# Mutations in a minibinder against methylated-DNA--protein-cysteine methyltransferase

The target was methylated-DNA--protein-cysteine methyltransferase from Actinomycetes bacterium.

Target sequence: MAKALIDTPIGALTVIANDVGVCRVWFGDLNENATGTAVADAHLETALTQLREYFDGERTSFDVTIDRSGRAGFRGEVLDALETVSFGQTTTYGDLAARAGRPKAARAVGSAMATNPIAIIVPCHRVLPTGGGVGQFGGGVPAKEWLLRREGSLD

Starting minibinder: SLAEEFRGMTLDQAKNFIRMAVEGFEEEEDYPPVEEINRLLDREEYSAAELRAFLDAHPDLASPEFQRALREFLRRR

Co-folded model of the target and the binder:
């Protein structure tokens, strides 16, 4: 697997790719060694370029190959539905549950959001609580606020 | 696996993921108060042992799969 750390306005991110595609975007430095093939290195380089463009304000959508092989059950359906929430849009836990085919399963959506391995590219920051406010984020509330402001979804 | 996804986390990151996991509870009629959970998690001095005890006291806080992964993470601390 290929791995790189990048500095961003929301802190350091670790990006990991395998031969299938990007398999992780995570907050901070992960204590995990990775050596890449040429294929994995190419997936990683594409993702790093596009993440830098996104944080610089130059990109609003990602054209990267991601590894979806770990998606199973309702969690997998939630992550698939999450990919349909575009830049500048937001949704709620309940609405995402409905999009994923189980409108009464918002609790399971919370668990799926908390376990999203590929943050930002698979946009868990776009899921907000129904009662209002920005809600929680694995990278912390300030990071979520930054992403939402960057996307025009928060003042 | 979820356990492998959590292996590199700090305690503060684990708290963030618990907070995120329980936000879906606001959509359900019979859930514990999210503000109270967040207040308990906001304590500055929160050890892995205290977080384990918290999870044990709230067995329905998040999905069983998520709870197992987080308990494994905390077991090593």
């Amino acid at each position: 697997m290929a791995k790189a750390l990048i500095d961003t306005p929301i802190g350091a991110l670790t990006v990991i790719a395998n031969d299938v595609g990007v398999c992780r975007v995570w907050f901070g430095d992960l204590n995990e060694n990775a050596t890449g093939t040429a294929v994995a290195d190419a997936h990683l380089e594409t993702a790093l370029t596009q993440l830098r463009e996104y944080f610089d304000g130059e990109r609003t959508s990602f054209d990267v190959t991601i590894d979806r092989s770990g998606r199973a059950g309702f969690r997998g359906e939630v992550l698939d539905a999450l990919e349909t929430v575009s830049f500048g849009q937001t949704t709620t836990y309940g609405d995402l549950a409905a999009r994923a085919g189980r409108p009464k399963a918002a609790r399971a959506v919370g668990s799926a959001m908390a376990t999203n391995p590929i943050a930002i590219i698979v946009p868990c920051h776009r899921v907000l609580p129904t009662g209002g406010g920005v809600g929680q984020f694995g990278g912390g509330v300030p990071a979520k606020e930054w992403l939402l402001r960057r996307e025009g979804s928060l003042d | 696996s979820l356990a492998e996804e959590f292996r590199g986390m700090t305690l503060d990151q684990a708290k963030n993921f618990i907070r995120m996991a329980v936000e879906g509870f606001e959509e359900e009629e019979d859930y514990p108060p999210v503000e109270e959970i967040n207040r308990l998690l906001d304590r500055e001095e929160y050890s892995a042992a205290e977080l384990r005890a918290f999870l044990d006291a709230h067995p329905d806080l998040a999905s069983p799969e998520f709870q197992r992964a987080l308990r494994e993470f905390l077991r090593r601390r």

All structures, and all judgments of whether a mutation strengthened, weakened or preserved binding, were computed rather than measured.

## 1. F17L

F17, in the binder's second helix, lay against target W26, F27, A114 and G138. The F17L variant seemed, by prediction, to bind more strongly than the starting design and became the incumbent. L17 retained only W26 and A114, while binder E5, M9 and E27 each lost some packing. The contacts did not explain the gain, although a smaller hydrophobic side chain may have let the helix settle more comfortably.

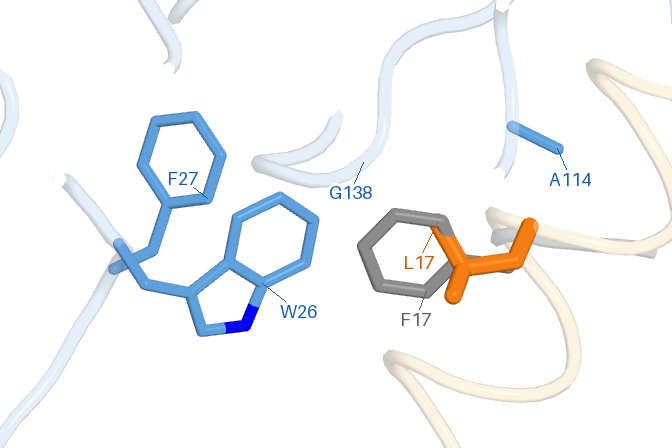
F17L beside target W26, F27, A114 and G138, with the old side chain in gray, the new one in orange and target residues in blue. Each close-up shows one of several predicted models, with close polar atoms joined by dashes; the text goes by what most predictions agree on, which may be fewer bonds.

## 2. F25M

Binder F25, late in the second helix, rested on target R107. With F25M present, the binder's predicted hold on the target stayed about the same, and the incumbent was kept. M25 also rested on R107, suggesting that a flexible nonpolar chain could cover the arginine about as well as a ring.

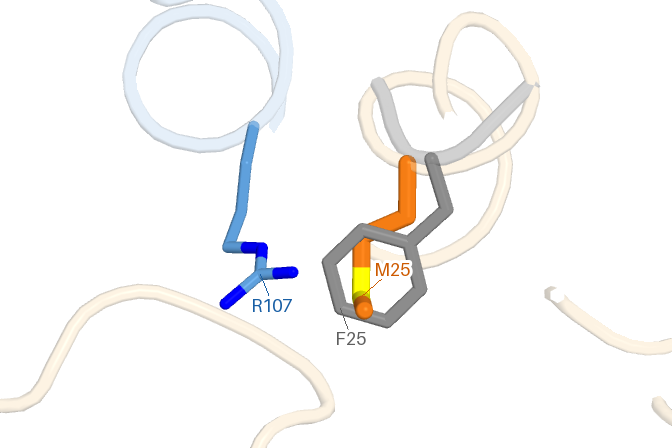
F25M beside target R107.

## 3. F66Y

F66, in the binder's fifth helix, packed against target A114 and T115. When the binder was modified through F66Y, its predicted affinity fell, and the mutation was dropped. The complex could not be modelled reliably, so the contacts of Y66 were unknown. The added hydroxyl may have been costly to bury against this small, largely nonpolar patch.

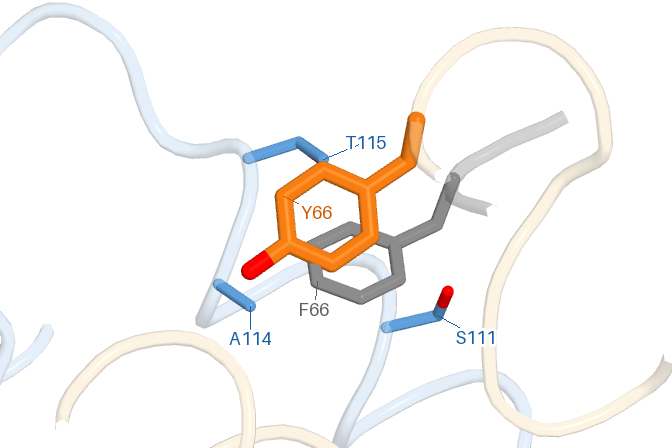
F66Y beside target S111, A114 and T115.

## 4. L17W and G24M

Both mutations lay in the binder's second helix, where L17 contacted target W26 and A114, and G24 grazed target Y93, A106, R107 and G110. Together, L17W and G24M greatly weakened predicted binding and were discarded. No dependable binding geometry emerged. Both added bulk to the face turned toward the target, so crowding was plausible, but neither could be blamed individually.

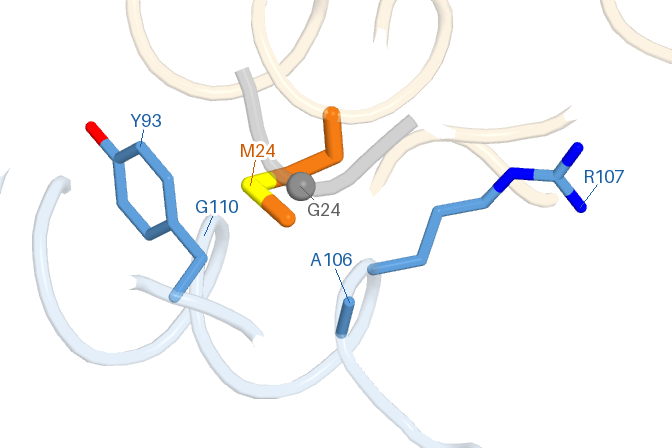
G24M beside target Y93, A106, R107 and G110.

## 5. E23A

Binder E23, in the second helix, hydrogen-bonded to target Y93 and the backbone of Q136, and lay against both residues and G135. Next to the incumbent, the E23A variant was predicted to bind worse, and it was set aside. Its placement on the target was uncertain. Alanine has neither the reach nor the hydrogen-bond acceptors of glutamate, so the mutation probably removed a polar anchor.

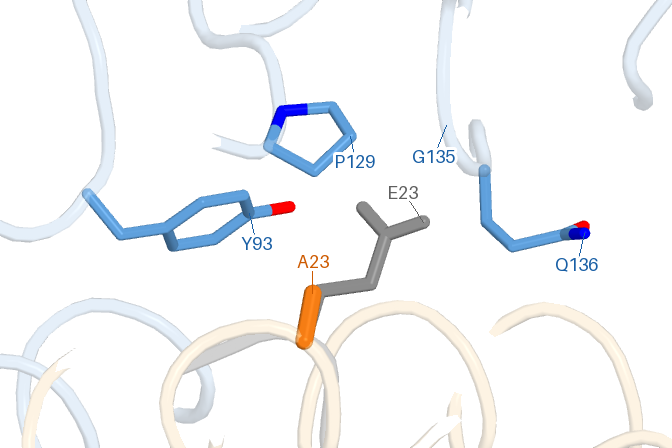
E23A beside target Y93, P129, G135 and Q136.

## 6. A21Y

A21, in the binder's second helix, lightly touched target R107, G110, S111 and A114. The A21Y variant appeared in the calculations to bind far less strongly than the incumbent and was rejected. It yielded no trustworthy model of the complex. The light contact of alanine probably reflected a narrow gap between binder and target helices, with no room for an aromatic ring.

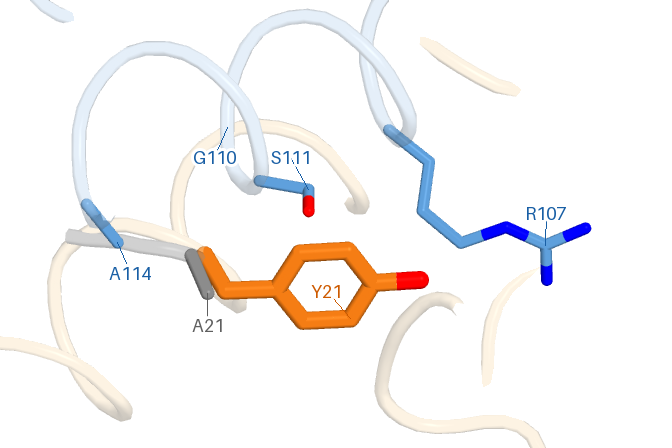
A21Y beside target R107, G110, S111 and A114.

## 7. A21P and F25Y

In the second helix, binder A21 skimmed the target surface from R107 to A114, and binder F25 lay on R107. With A21P and F25Y both present, the predicted hold loosened, and the pair was not retained. The binder could not be positioned with confidence. Proline lacks the amide hydrogen that sustains a helix and was the more obvious suspect, although a cost from the tyrosine hydroxyl could not be excluded.

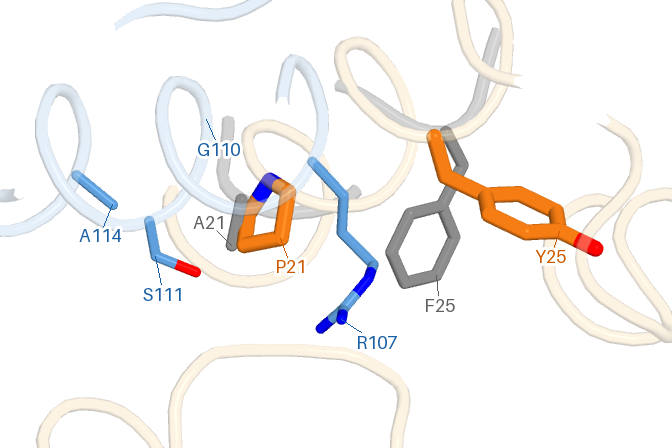
A21P and F25Y beside target R107, G110, S111 and A114.

## 8. R19E

Binder R19, in the second helix, leaned on target Q136. Reversing its charge through R19E lowered the computed affinity, so arginine stayed. E19 kept the packing and added a hydrogen bond to Q136, as did binder N16, which also packed there. Binder E5 regained contact with target R24, but the backbone of binder S63 lost its hydrogen bond to target S111. The new bonds may not have repaid that loss, or E19 may have been repelled by binder E23 one turn away.

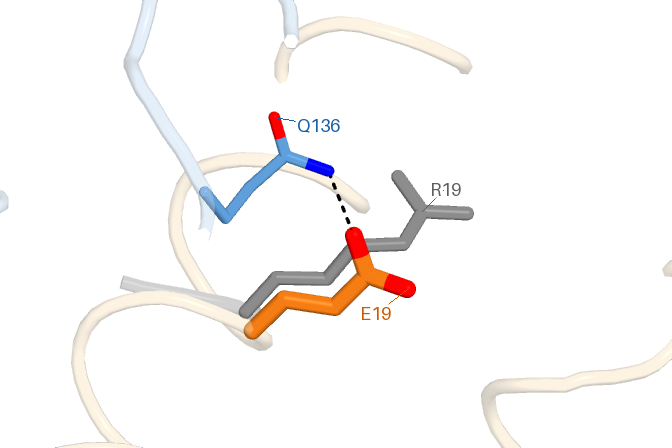
R19E beside target Q136.

## 9. G8E and E27I

Both positions lay in binder loops. G8 brushed target L30, while E27 contacted target A106 and hydrogen-bonded to T130 and the backbone of G94. G8E with E27I weakened predicted binding, and neither was carried forward. The modelled arrangement was too uncertain to assign contacts. A hydrophobic residue may have suited the polar surroundings of position 27 poorly, or the loop at position 8 may have needed the flexibility of glycine.

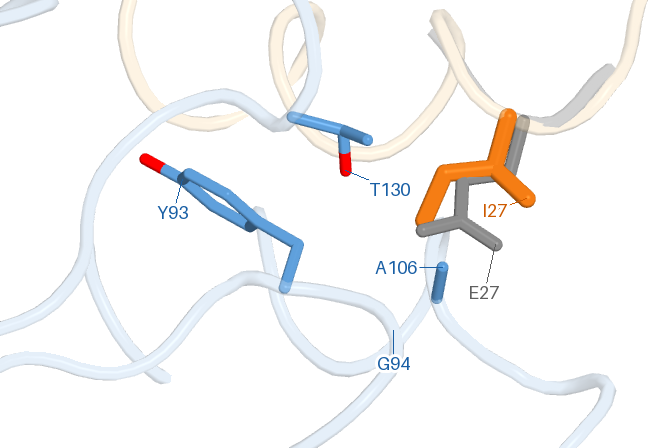
E27I beside target Y93, G94, A106 and T130.

## 10. M20I and F25M

In the second helix, binder M20 sat against target M113, A114, Q136 and F137, and binder F25 against R107. Relative to the incumbent, the variant carrying M20I and F25M was predicted to bind better, and it took over. Both new residues kept the same partners, while binder E27 gained packing on target P129 and T130 and a hydrogen bond to the T130 backbone. Since F25M alone had been neutral, M20I was the likelier source, though it was not tested alone. The less flexible isoleucine may have filled this largely hydrophobic site at a lower entropic cost.

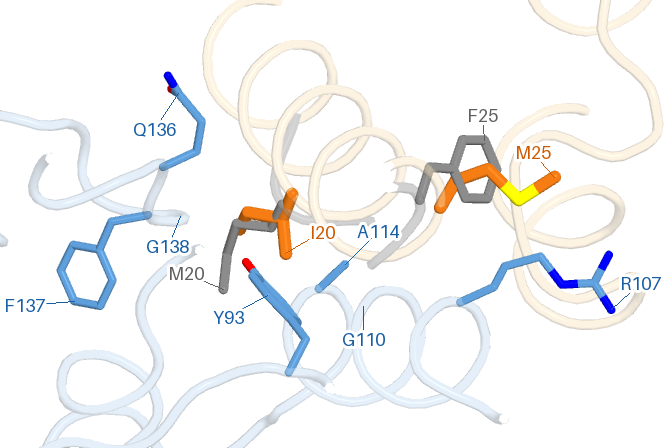
M20I and F25M among target Y93, R107, G110, A114, Q136, F137 and G138.

## 11. R7S and F66I

Binder R7, in the loop after the first helix, made glancing contact with target R24, L30 and E32, and F66 in the fifth helix covered target A114 and T115. The variant with R7S and F66I seemed, as modelled, to bind less strongly than the incumbent and was abandoned. S7 made no persistent contact, and I66 touched S111 and T115 but no longer A114. Binder E5 lost target P117, and binder S63 lost its backbone bond to S111. Either poorer coverage of A114 or removal of a positive charge near E32 could have been responsible.

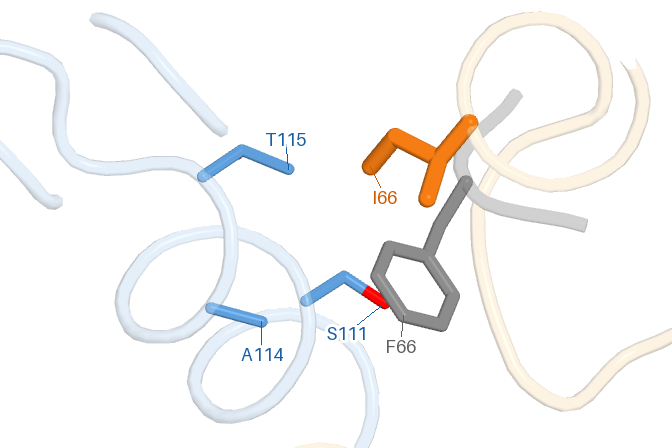
F66I beside target S111, A114 and T115.

## 12. E27D

Binder E27, in the loop after the second helix, packed against target Y93, P129 and T130 and hydrogen-bonded to the side chain and backbone of T130. Once E27D was present, the predicted hold tightened, giving a new incumbent. D27 itself had no lasting target contact. Instead, binder E26 reached P129 and bonded to the T130 backbone, and binder L2 met target R75, although binder E28 lost its packing on A106 and its bond to the R107 backbone. The shorter acid perhaps kept the loop polar while letting E26 take over at the target surface.

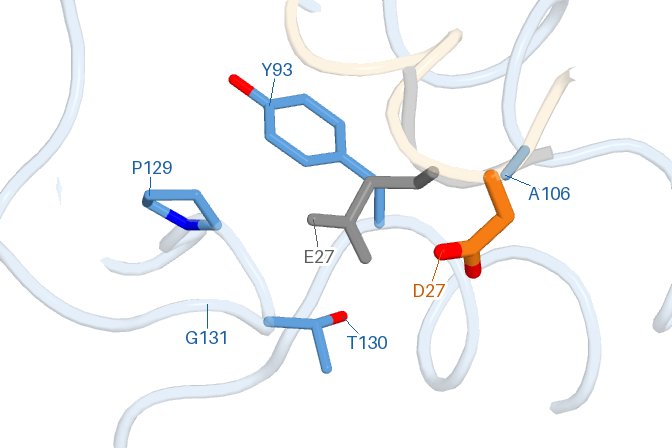
E27D near target Y93, A106, P129, T130 and G131.

## 13. F66Y

In the fifth helix of the updated binder, F66 still lay on target A114 and T115. Modification through F66Y sharply reduced the predicted affinity, and phenylalanine was kept. Y66 contacted the same residues, and binder L2 lost target R75. These small changes did not explain so large a drop, but tyrosine had now fared badly in two backgrounds, consistent with a penalty for burying its hydroxyl.

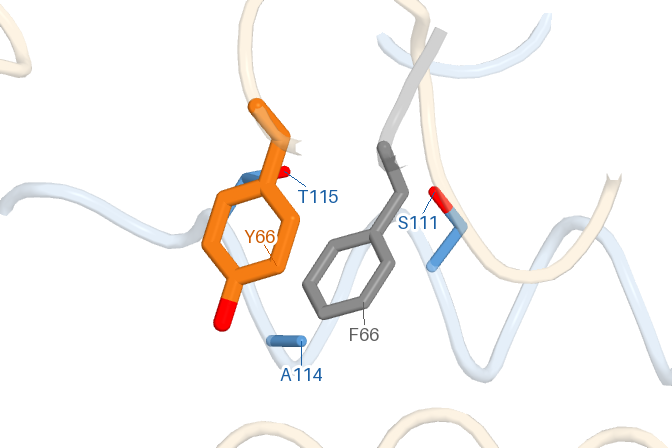
F66Y beside target S111, A114 and T115.

## 14. A21T

Binder A21, in the second helix, just reached target G110, S111 and A114. A21T weakened computed binding and was not adopted. T21 touched the same residues just as lightly, but binder L2, E5 and S63 lost contacts with target R75, P117 and S111, respectively. Even this modest branched side chain may have nudged the binder away or strained its helix, in keeping with the results for tyrosine and proline.

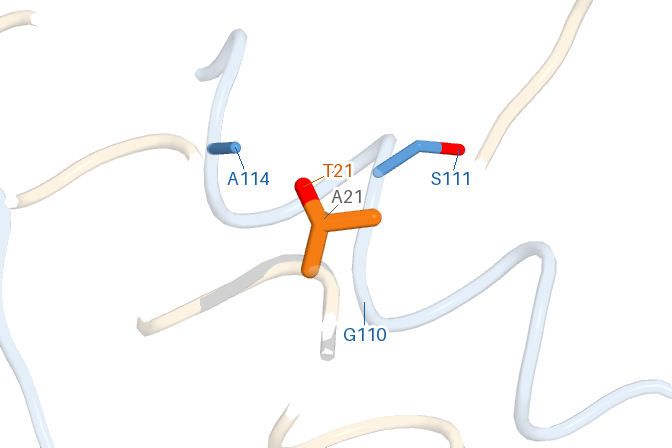
A21T beside target G110, S111 and A114.

## 15. N16M and P59A

Binder N16, in the second helix, lay on target G138 and hydrogen-bonded to its backbone, whereas binder loop residue P59 had no regular target contact. Compared with the incumbent, the N16M and P59A variant was predicted to bind worse, and it was passed over. M16 spread across target Q136, F137 and G138 without the hydrogen bond, and A59 remained out of contact. Binder M9 and Q13 gained target W26 while L17 lost it, D27 bonded to the target G94 backbone, and L2 and E5 lost R75 and P117. The extra packing may not have replaced the asparagine's bond, though removing proline could also have loosened the loop.

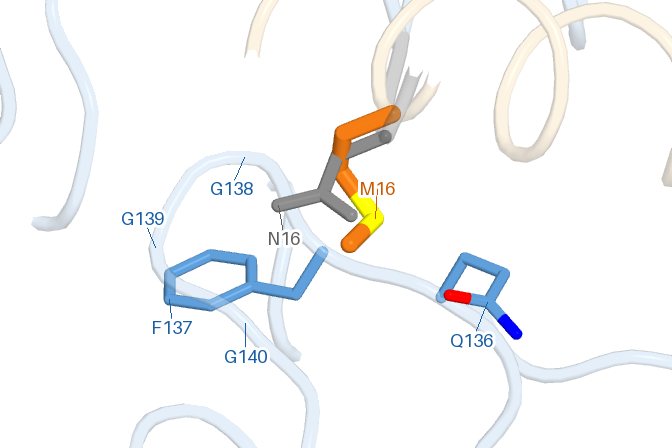
N16M beside target Q136, F137, G138, G139 and G140.

## 16. E5H and A62G

E5, in the binder's first helix, formed a salt bridge with target R75, touched P117 and hydrogen-bonded through its backbone to R24. Binder loop residue A62 grazed target R107 and S111. The variant with E5H and A62G appeared by prediction to bind more strongly than the incumbent, and both mutations were kept. H5 preserved the R24 bond and traded R75 and P117 for packing on target W26 and T115 and a hydrogen bond to the A114 backbone. G62 grazed the same residues as before. Binder M9 gained W26, binder S63 lost a hydrogen bond to S111, and binder E4 approached the like-charged target E32. The ability of histidine both to pack and to hydrogen-bond offered a plausible explanation, but its effect was not separated from that of A62G.

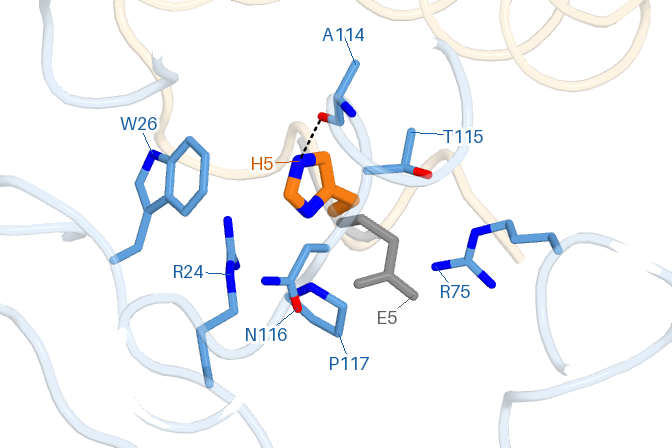
E5H among target R24, W26, R75, A114, T115, N116 and P117.

## The best design and the target's preferences

The best design carried E5H, F17L, M20I, F25M, E27D and A62G. It was predicted to bind far better than the starting design, with a confidently modelled interface.

Final sequence: SLAEHFRGMTLDQAKNLIRIAVEGMEDEEDYPPVEEINRLLDREEYSAAELRAFLDAHPDLGSPEFQRALREFLRRR

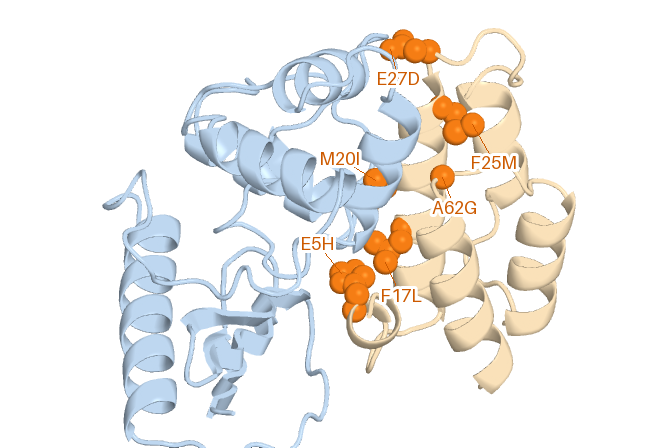
The whole final complex, with the target in pale blue, the binder in pale orange and side chains that differ from the start as orange spheres.

The predictions favored a nonpolar core around target A114: binder L17 against W26, I20 against M113 and F137, and F66 against S111 and T115. Histidine at binder position 5, tested only with G62, extended this surface, and either phenylalanine or methionine served at position 25 over target R107.

Around that core, the models favored polar anchors, most clearly binder E23 with target Y93 and Q136, and probably binder N16 with the target G138 backbone. Arginine was preferred to glutamate at binder position 19. A short acid suited binder position 27, with neighboring E26 engaging target P129 and T130. Binder R7 and E28 formed salt bridges with target E32 and R107 in the final model, though neither was tested alone.

The predictions argued against tyrosine at binder position 66, removal of the carboxylate at 23, and every replacement tried for alanine at 21. Adding bulk at 17 and 24 together was also strongly disfavored. Overall, they favored compact side chains where the binder's second helix met the target helix, and additional contacts alone did not ensure stronger predicted binding.